# Interface edits in a minibinder against a transposase family protein

A phenylalanine on a strand of the target, a transposase family protein from Ligilactobacillus hayakitensis, marks the site examined here. Beside it lie a valine-aspartate loop and a second phenylalanine. The 85-residue minibinder meets this surface mainly with its second helix.

Target sequence: MSNNIKYITGIKDNHIVLDKSKDKFSEFVDFTVLNCVQNFNSPKRCPNCGFNMIKNGKTPQVLILCPKMAAKPLYMGIRKQKFICKNCHSTRVFPILGVEEHCSISNYVKQQIVVNFKRTTSMKDTAFEYSVSSNTVQRCLESTEDTLNRVKKSLPNAIA

Starting binder: SEYIIRFRFRGRRIIVIVAERRGGRIEVTIRAPSERDIRDIERIVRRVLRRLPGASQRRLASRIGYALFNRADNPRPYRITFRPN

Backbone model:
């Protein structure tokens, strides 16, 4: 049920499925993990040489911050699919739609942080609400300001 | 009060206890079948402690539990239980 993952996490990537080797949710004292894997059914091409890449195991689980569930922080715990090119031996992991490379916070949560801060104008309260540091709130405000401006410009010109 | 983390590691039963003592001091105890197992688990626990100076008992128990969960042979049987004072 891939639609449940999208609703729970706000991450709209069709390659994310539940990790069948684990319970759907793992509960820890102050957070919950939704256990997922990245699943590709079609061939991936090597960006260096254009030959097919083959699957080369999965990464350890990484945590991506999602909106809270039942008043507790929720993470998507994702094992990404590793690939290797048989021709040039280059290795690659493909990104998750809605999560920037080298980032552990989903774009959906980044947007919610900015919206909540504009309503409350409190860096400390926003950081607490979303279980992130004040520096993370600041980075979200700086990095998503252009995204929010682009959406605003489009929405006034796009009458439903 | 104590959080008790029970799991298997390389077929061996491991227990890690995250206790809060008087004065708010956090004490972590590792019980394992061998000295080598203790050293392996201690390495994981110390990495978490270094990244979370001054963290509460609850936060440490959660993060230590997650780090150990990622190293357990099978997520089952993996348990965290709470024992109040």

All structures and changes in binding come from computation, not measurement. Each mutant is built on and compared with the current lead, initially the starting binder. Residues belong to the binder unless labelled as the target's.

## 1. F69Y+I80R

F69, on helix 2, rests against target K22, S26 and F28, while I80, on strand 4, grazes target F28 and V29. With F69Y+I80R, the binder is predicted to bind less tightly. It has no dependable modelled position. Both edits add polarity near target F28, which may be unwelcome, but their effects cannot be separated.

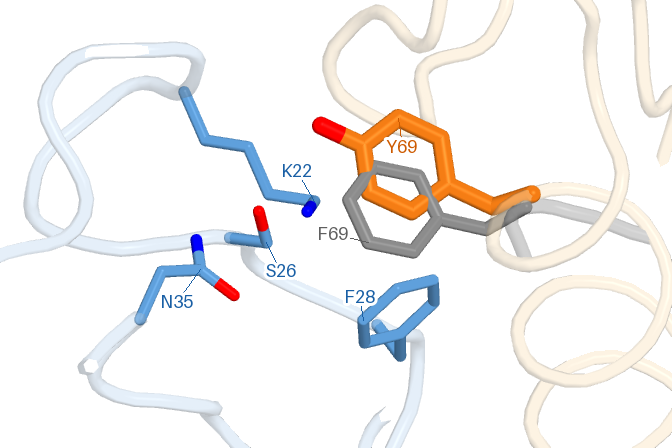
F69Y, overlaid on the earlier pose, with the old side chain gray, the new one orange and target K22, S26, F28 and N35 blue. The close-ups each come from a single predicted structure, whose polar contacts are dashed; the text goes by what most predictions agree on, which may be fewer bonds.

## 2. S62N+R76Y

S62, on helix 2, hydrogen-bonds to target D30 and the backbone of target V29 and D30, and lies against target F31. Loop residue R76 has no lasting contact. The model suggests that S62N+R76Y lowers affinity. Placement becomes uncertain. Asparagine may be too large so near the target loop, although R76Y could also contribute.

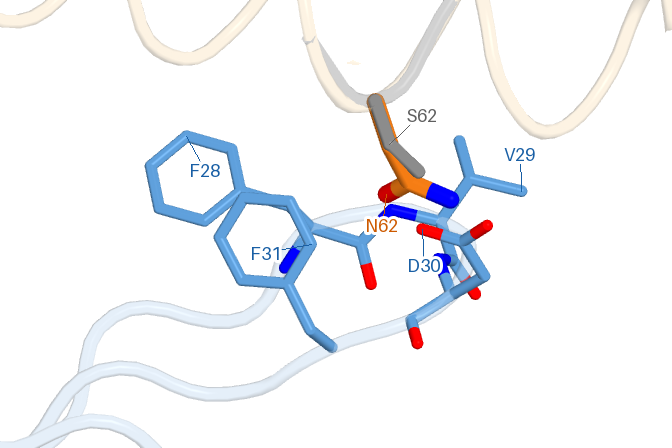
S62N, overlaid on the earlier pose, beside target F28, V29, D30 and F31.

## 3. R13E+R71E

Neither R13, on strand 2, nor R71, on helix 2, touches the target consistently. Versus the current lead, R13E+R71E is predicted to bind better, and both edits are kept. The glutamates make no lasting contact either, but the binder shifts, and N70 now lies against target Q61 and hydrogen-bonds to its backbone. Reversing these charges may alter long-range electrostatics or the binder's own conformation.

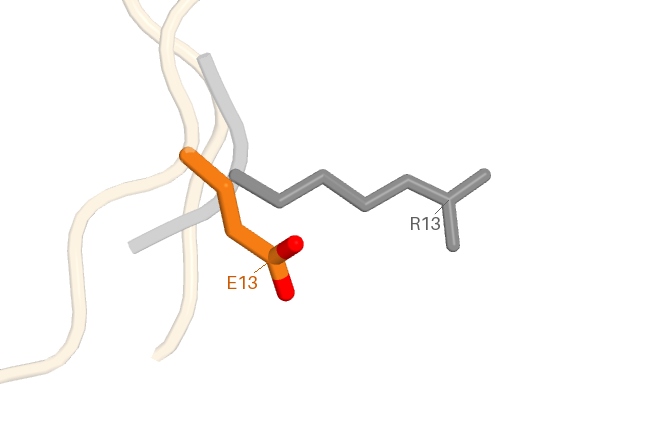
R13E, with no target residue near enough to draw.

## 4. R58M

R58, on helix 2, hydrogen-bonds to the backbone of target V29 and leans on target V29 and D30. Computed binding by R58M falls far behind that of the current lead. No reliable arrangement emerges. Methionine keeps a long, flexible chain, so the loss probably reflects arginine's hydrogen-bonding group or its positive charge near target D30.

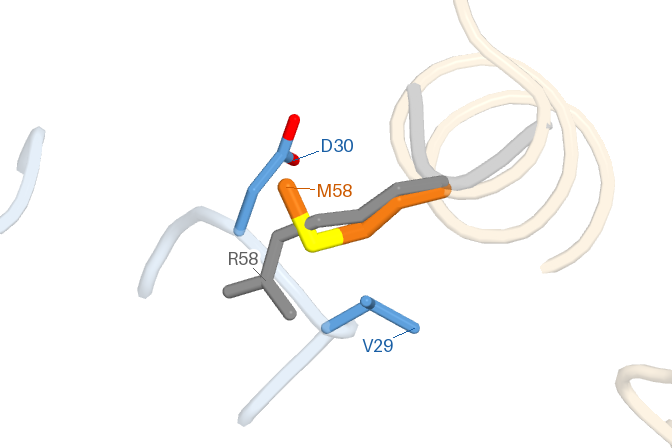
R58M, overlaid on the earlier pose, beside target V29 and D30.

## 5. A55E+Y66F

Loop residue A55 makes no regular contact. Y66, on helix 2, nestles among target F28, F31, V33 and L63 and hydrogen-bonds to target Q61. Applied to the current lead, A55E+Y66F strongly disfavors predicted binding. The mutant cannot be placed with confidence. Phenylalanine lacks the hydroxyl that reaches target Q61, a plausible cause, though the new charge at 55 is not excluded.

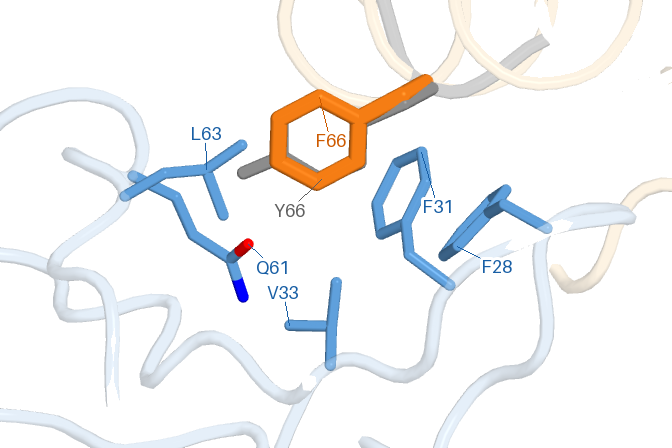
Y66F, overlaid on the earlier pose, among target F28, F31, V33, Q61 and L63.

## 6. S62A

In the current lead, S62 hydrogen-bonds to target D30 and the backbone of target F28 and D30, and touches target V29 and F31. For S62A, the prediction is far worse. The binding geometry is unresolved. Alanine's methyl group presumably takes up room beside polar loop atoms without offering a hydrogen bond in return.

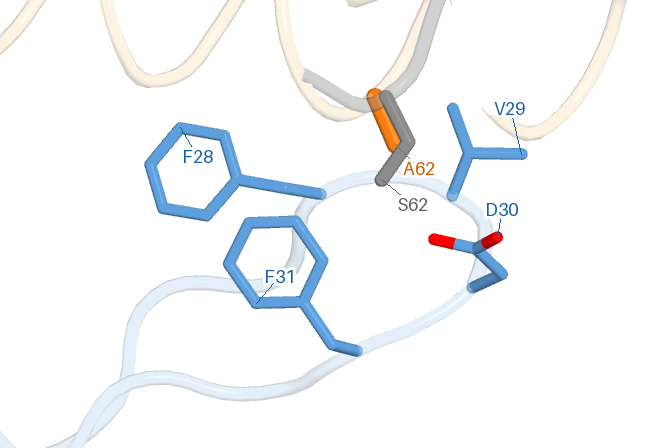
S62A, overlaid on the earlier pose, beside target F28, V29, D30 and F31.

## 7. G65L+R76Q

G65, on helix 2, just reaches target F28, and R76 brushes target S21, K22 and D23. With G65L+R76Q, the binder is expected to bind much less tightly. The model offers no trustworthy complex. Leucine may crowd target F28 where glycine lets the helix approach, but R76Q may share the cost.

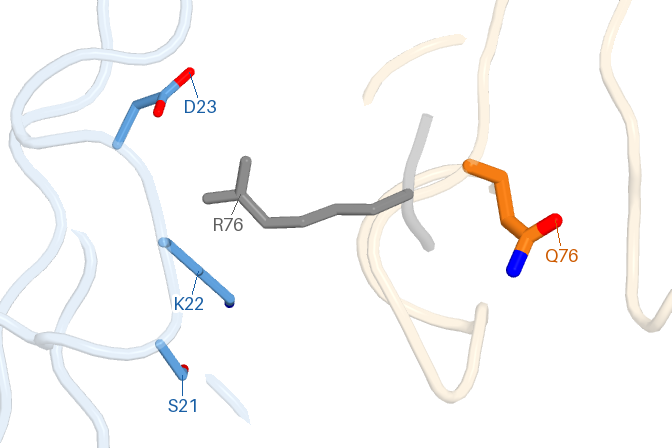
R76Q near target S21, K22 and D23.

## 8. V28I+S62G

V28, on strand 3, has no persistent contact, whereas S62 hydrogen-bonds to target F28 and D30. The model suggests that V28I+S62G raises affinity, and this mutant becomes the current lead. I28 stays off the interface, G62 only skims target F28, V29 and F31, and R58 loses its hydrogen bond to target V29. These contacts do not explain the gain, and neither edit can be credited alone.

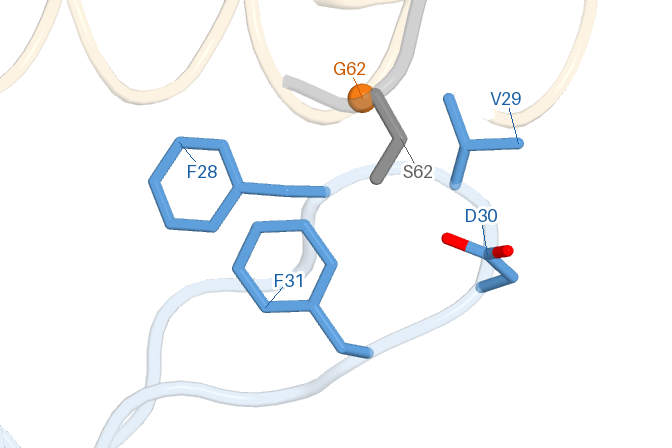
S62G beside target F28, V29, D30 and F31.

## 9. Y78P

Loop residue Y78 lies against target F28. Versus the current lead, Y78P is predicted to bind far better, and it is carried forward. P78 hardly reaches target F28, but P77 now meets target S26, and D73 forms a salt bridge with target K22 while nearing the like-charged target D19. Y66 loses packing against target Q61, I80 against target F28, and R76 loses its bond to the backbone of target S21. Proline restricts backbone rotation and may hold the loop in a shape that presents its neighbors better.

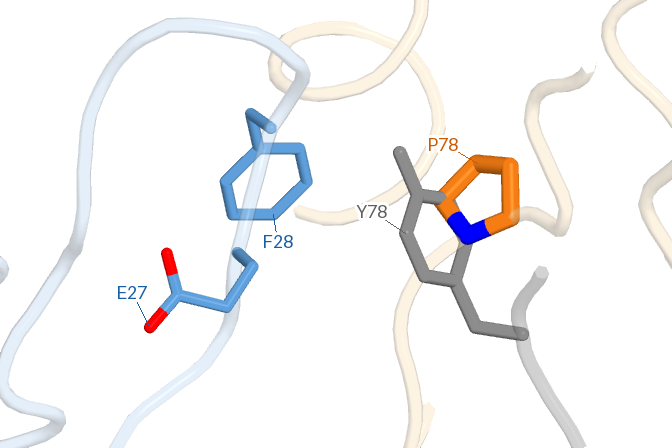
Y78P beside target E27 and F28.

## 10. R63L+P77K

R63, on helix 2, rests on target F31 and hydrogen-bonds to target Y75, while P77 sits against target S26 and F28. Modelled binding by R63L+P77K trails that of the current lead by a wide margin. The mutant's position is in doubt. Leucine cannot bond to target Y75, and lysine may unsettle the loop, so either could be responsible.

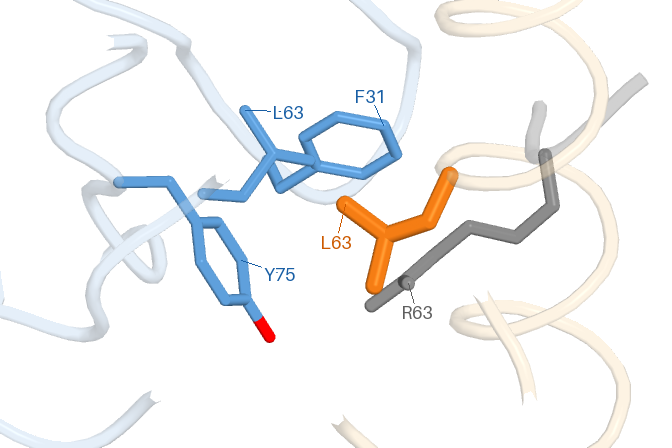
R63L near target F31, L63 and Y75.

## 11. A61Y+G65I

On helix 2, A61 lightly touches target V29 and G65 lightly touches target F28. Applied to the current lead, A61Y+G65I heavily disfavors computed binding. No convincing fit is found. As in mutant 7, added bulk may hold the helix away from the target, although neither mutant isolates position 65.

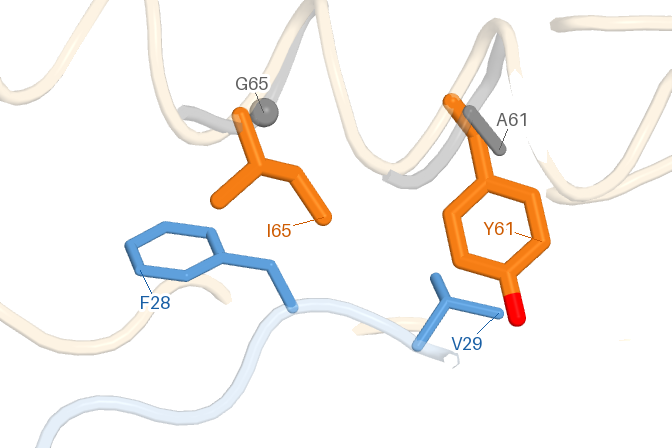
A61Y+G65I, overlaid on the earlier pose, beside target F28 and V29.

## 12. G62S+N70Q

G62 skims target F28, V29 and F31. N70, on helix 2, lies against target Q61 and bonds to its backbone. For G62S+N70Q, the prediction is worse than for the current lead. Serine hydrogen-bonds to target V29 and D30, and R58 regains its backbone bond. Q70 keeps the bond to target Q61 but not the packing, and D73 loses both a salt bridge to target R79 and its proximity to target D19. The longer amide may fit less snugly.

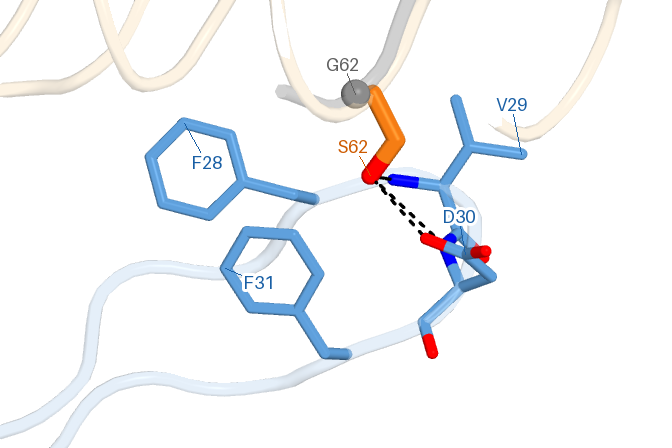
G62S beside target F28, V29, D30 and F31.

## 13. G62S

Here G62, with its faint contacts to target F28, V29 and F31, is changed alone. With G62S, the binder is predicted to bind about as tightly, and the current lead keeps glycine. The S62 and R58 hydrogen bonds return and R58 meets target D30, while F69 parts from target N35. Serine's bonds may roughly repay the room it takes. This points to N70Q as the liability in mutant 12.

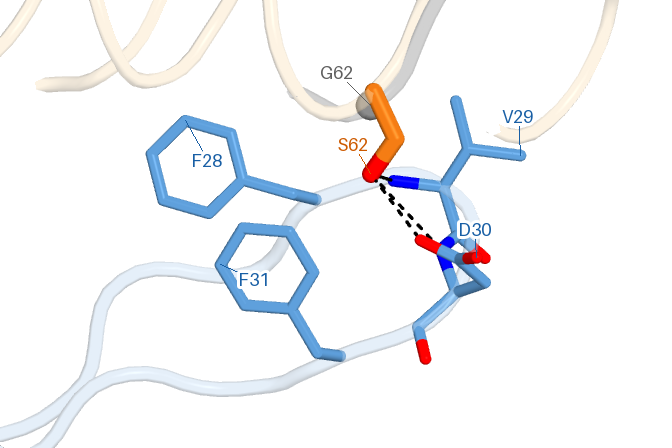
G62S with target F28, V29, D30 and F31.

## 14. R63L+N70K

R63 contacts target F31 and Y75, and N70 contacts target Q61. The model suggests that R63L+N70K leaves affinity lower than before. The binder shifts, and D73 moves away from target D19. Binder L63 still lies on target F31 but lacks the bond to target Y75, while K70 bonds to the backbone of target Q61 without packing there. Each replacement preserves only part of the old interaction, which may account for the decline.

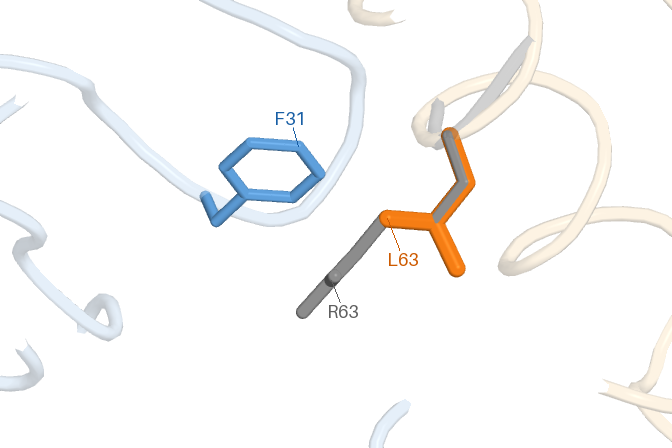
R63L beside target F31, with the old binder overlaid on the new pose.

## 15. R63G+Y66N

R63 spans target F31 and Y75, and Y66 covers target F28, F31, V33 and L63 while bonding to target Q61. Versus the current lead, R63G+Y66N is predicted to bind far worse. Its location on the target is unclear. Both edits remove side-chain surface that covers target F31, and glycine may also loosen the helix.

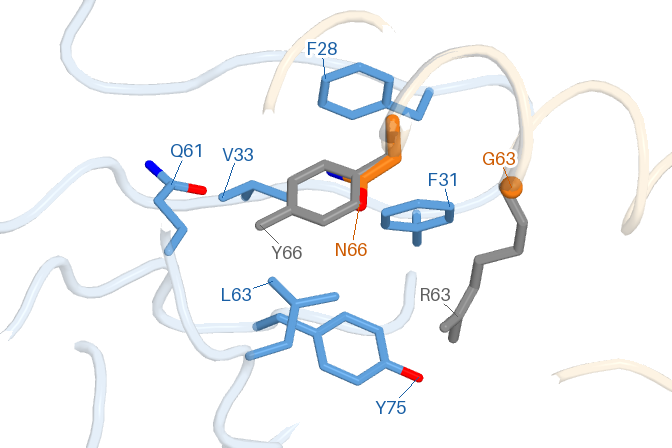
R63G+Y66N, overlaid on the earlier pose, among target F28, F31, V33, Q61, L63 and Y75.

## Final design and target preferences

The best design is mutant 9, which carries R13E+V28I+S62G+R71E+Y78P. It is predicted to bind far better than the starting binder, and its interface is modelled with confidence.

Final binder: SEYIIRFRFRGREIIVIVAERRGGRIEITIRAPSERDIRDIERIVRRVLRRLPGASQRRLAGRIGYALFNEADNPRPPRITFRPN

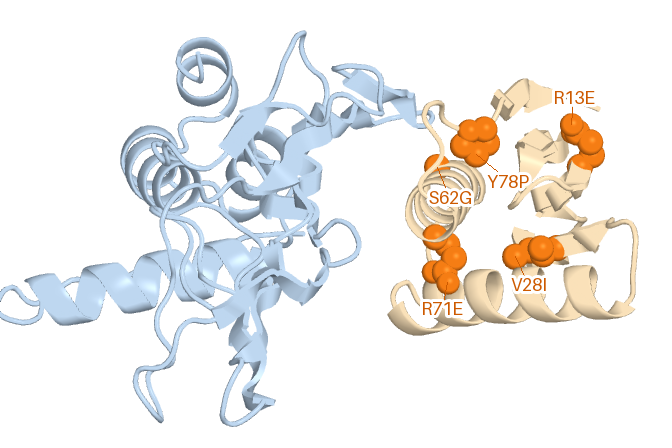
The final complex, with the target pale blue, the binder pale orange and side chains that differ from the start as orange spheres.

The predictions favor a helix laid closely across target F28 and F31, with aromatic residues at its center: tyrosine at 66, which also bonds to target Q61, and phenylalanine at 69. Around them, they favor arginine at 58 beside target V29 and D30, arginine at 63 reaching target Y75, and asparagine at 70 against target Q61. Position 62 suits glycine or serine, and positions 61 and 65 appear best kept small. In the following loop, proline is favored at 78, with P77 against target S26 and F28 and D73 paired with target K22 and R79. Glutamates at 13 and 71 are favored as a pair despite lying outside the interface.

The predictions argue against alanine at 62, methionine at 58 and a longer side chain at 70. They also discourage bulk at 61 and 65 and the replacements tried at 63, 66, 69 and 77, although that evidence comes only from combined edits.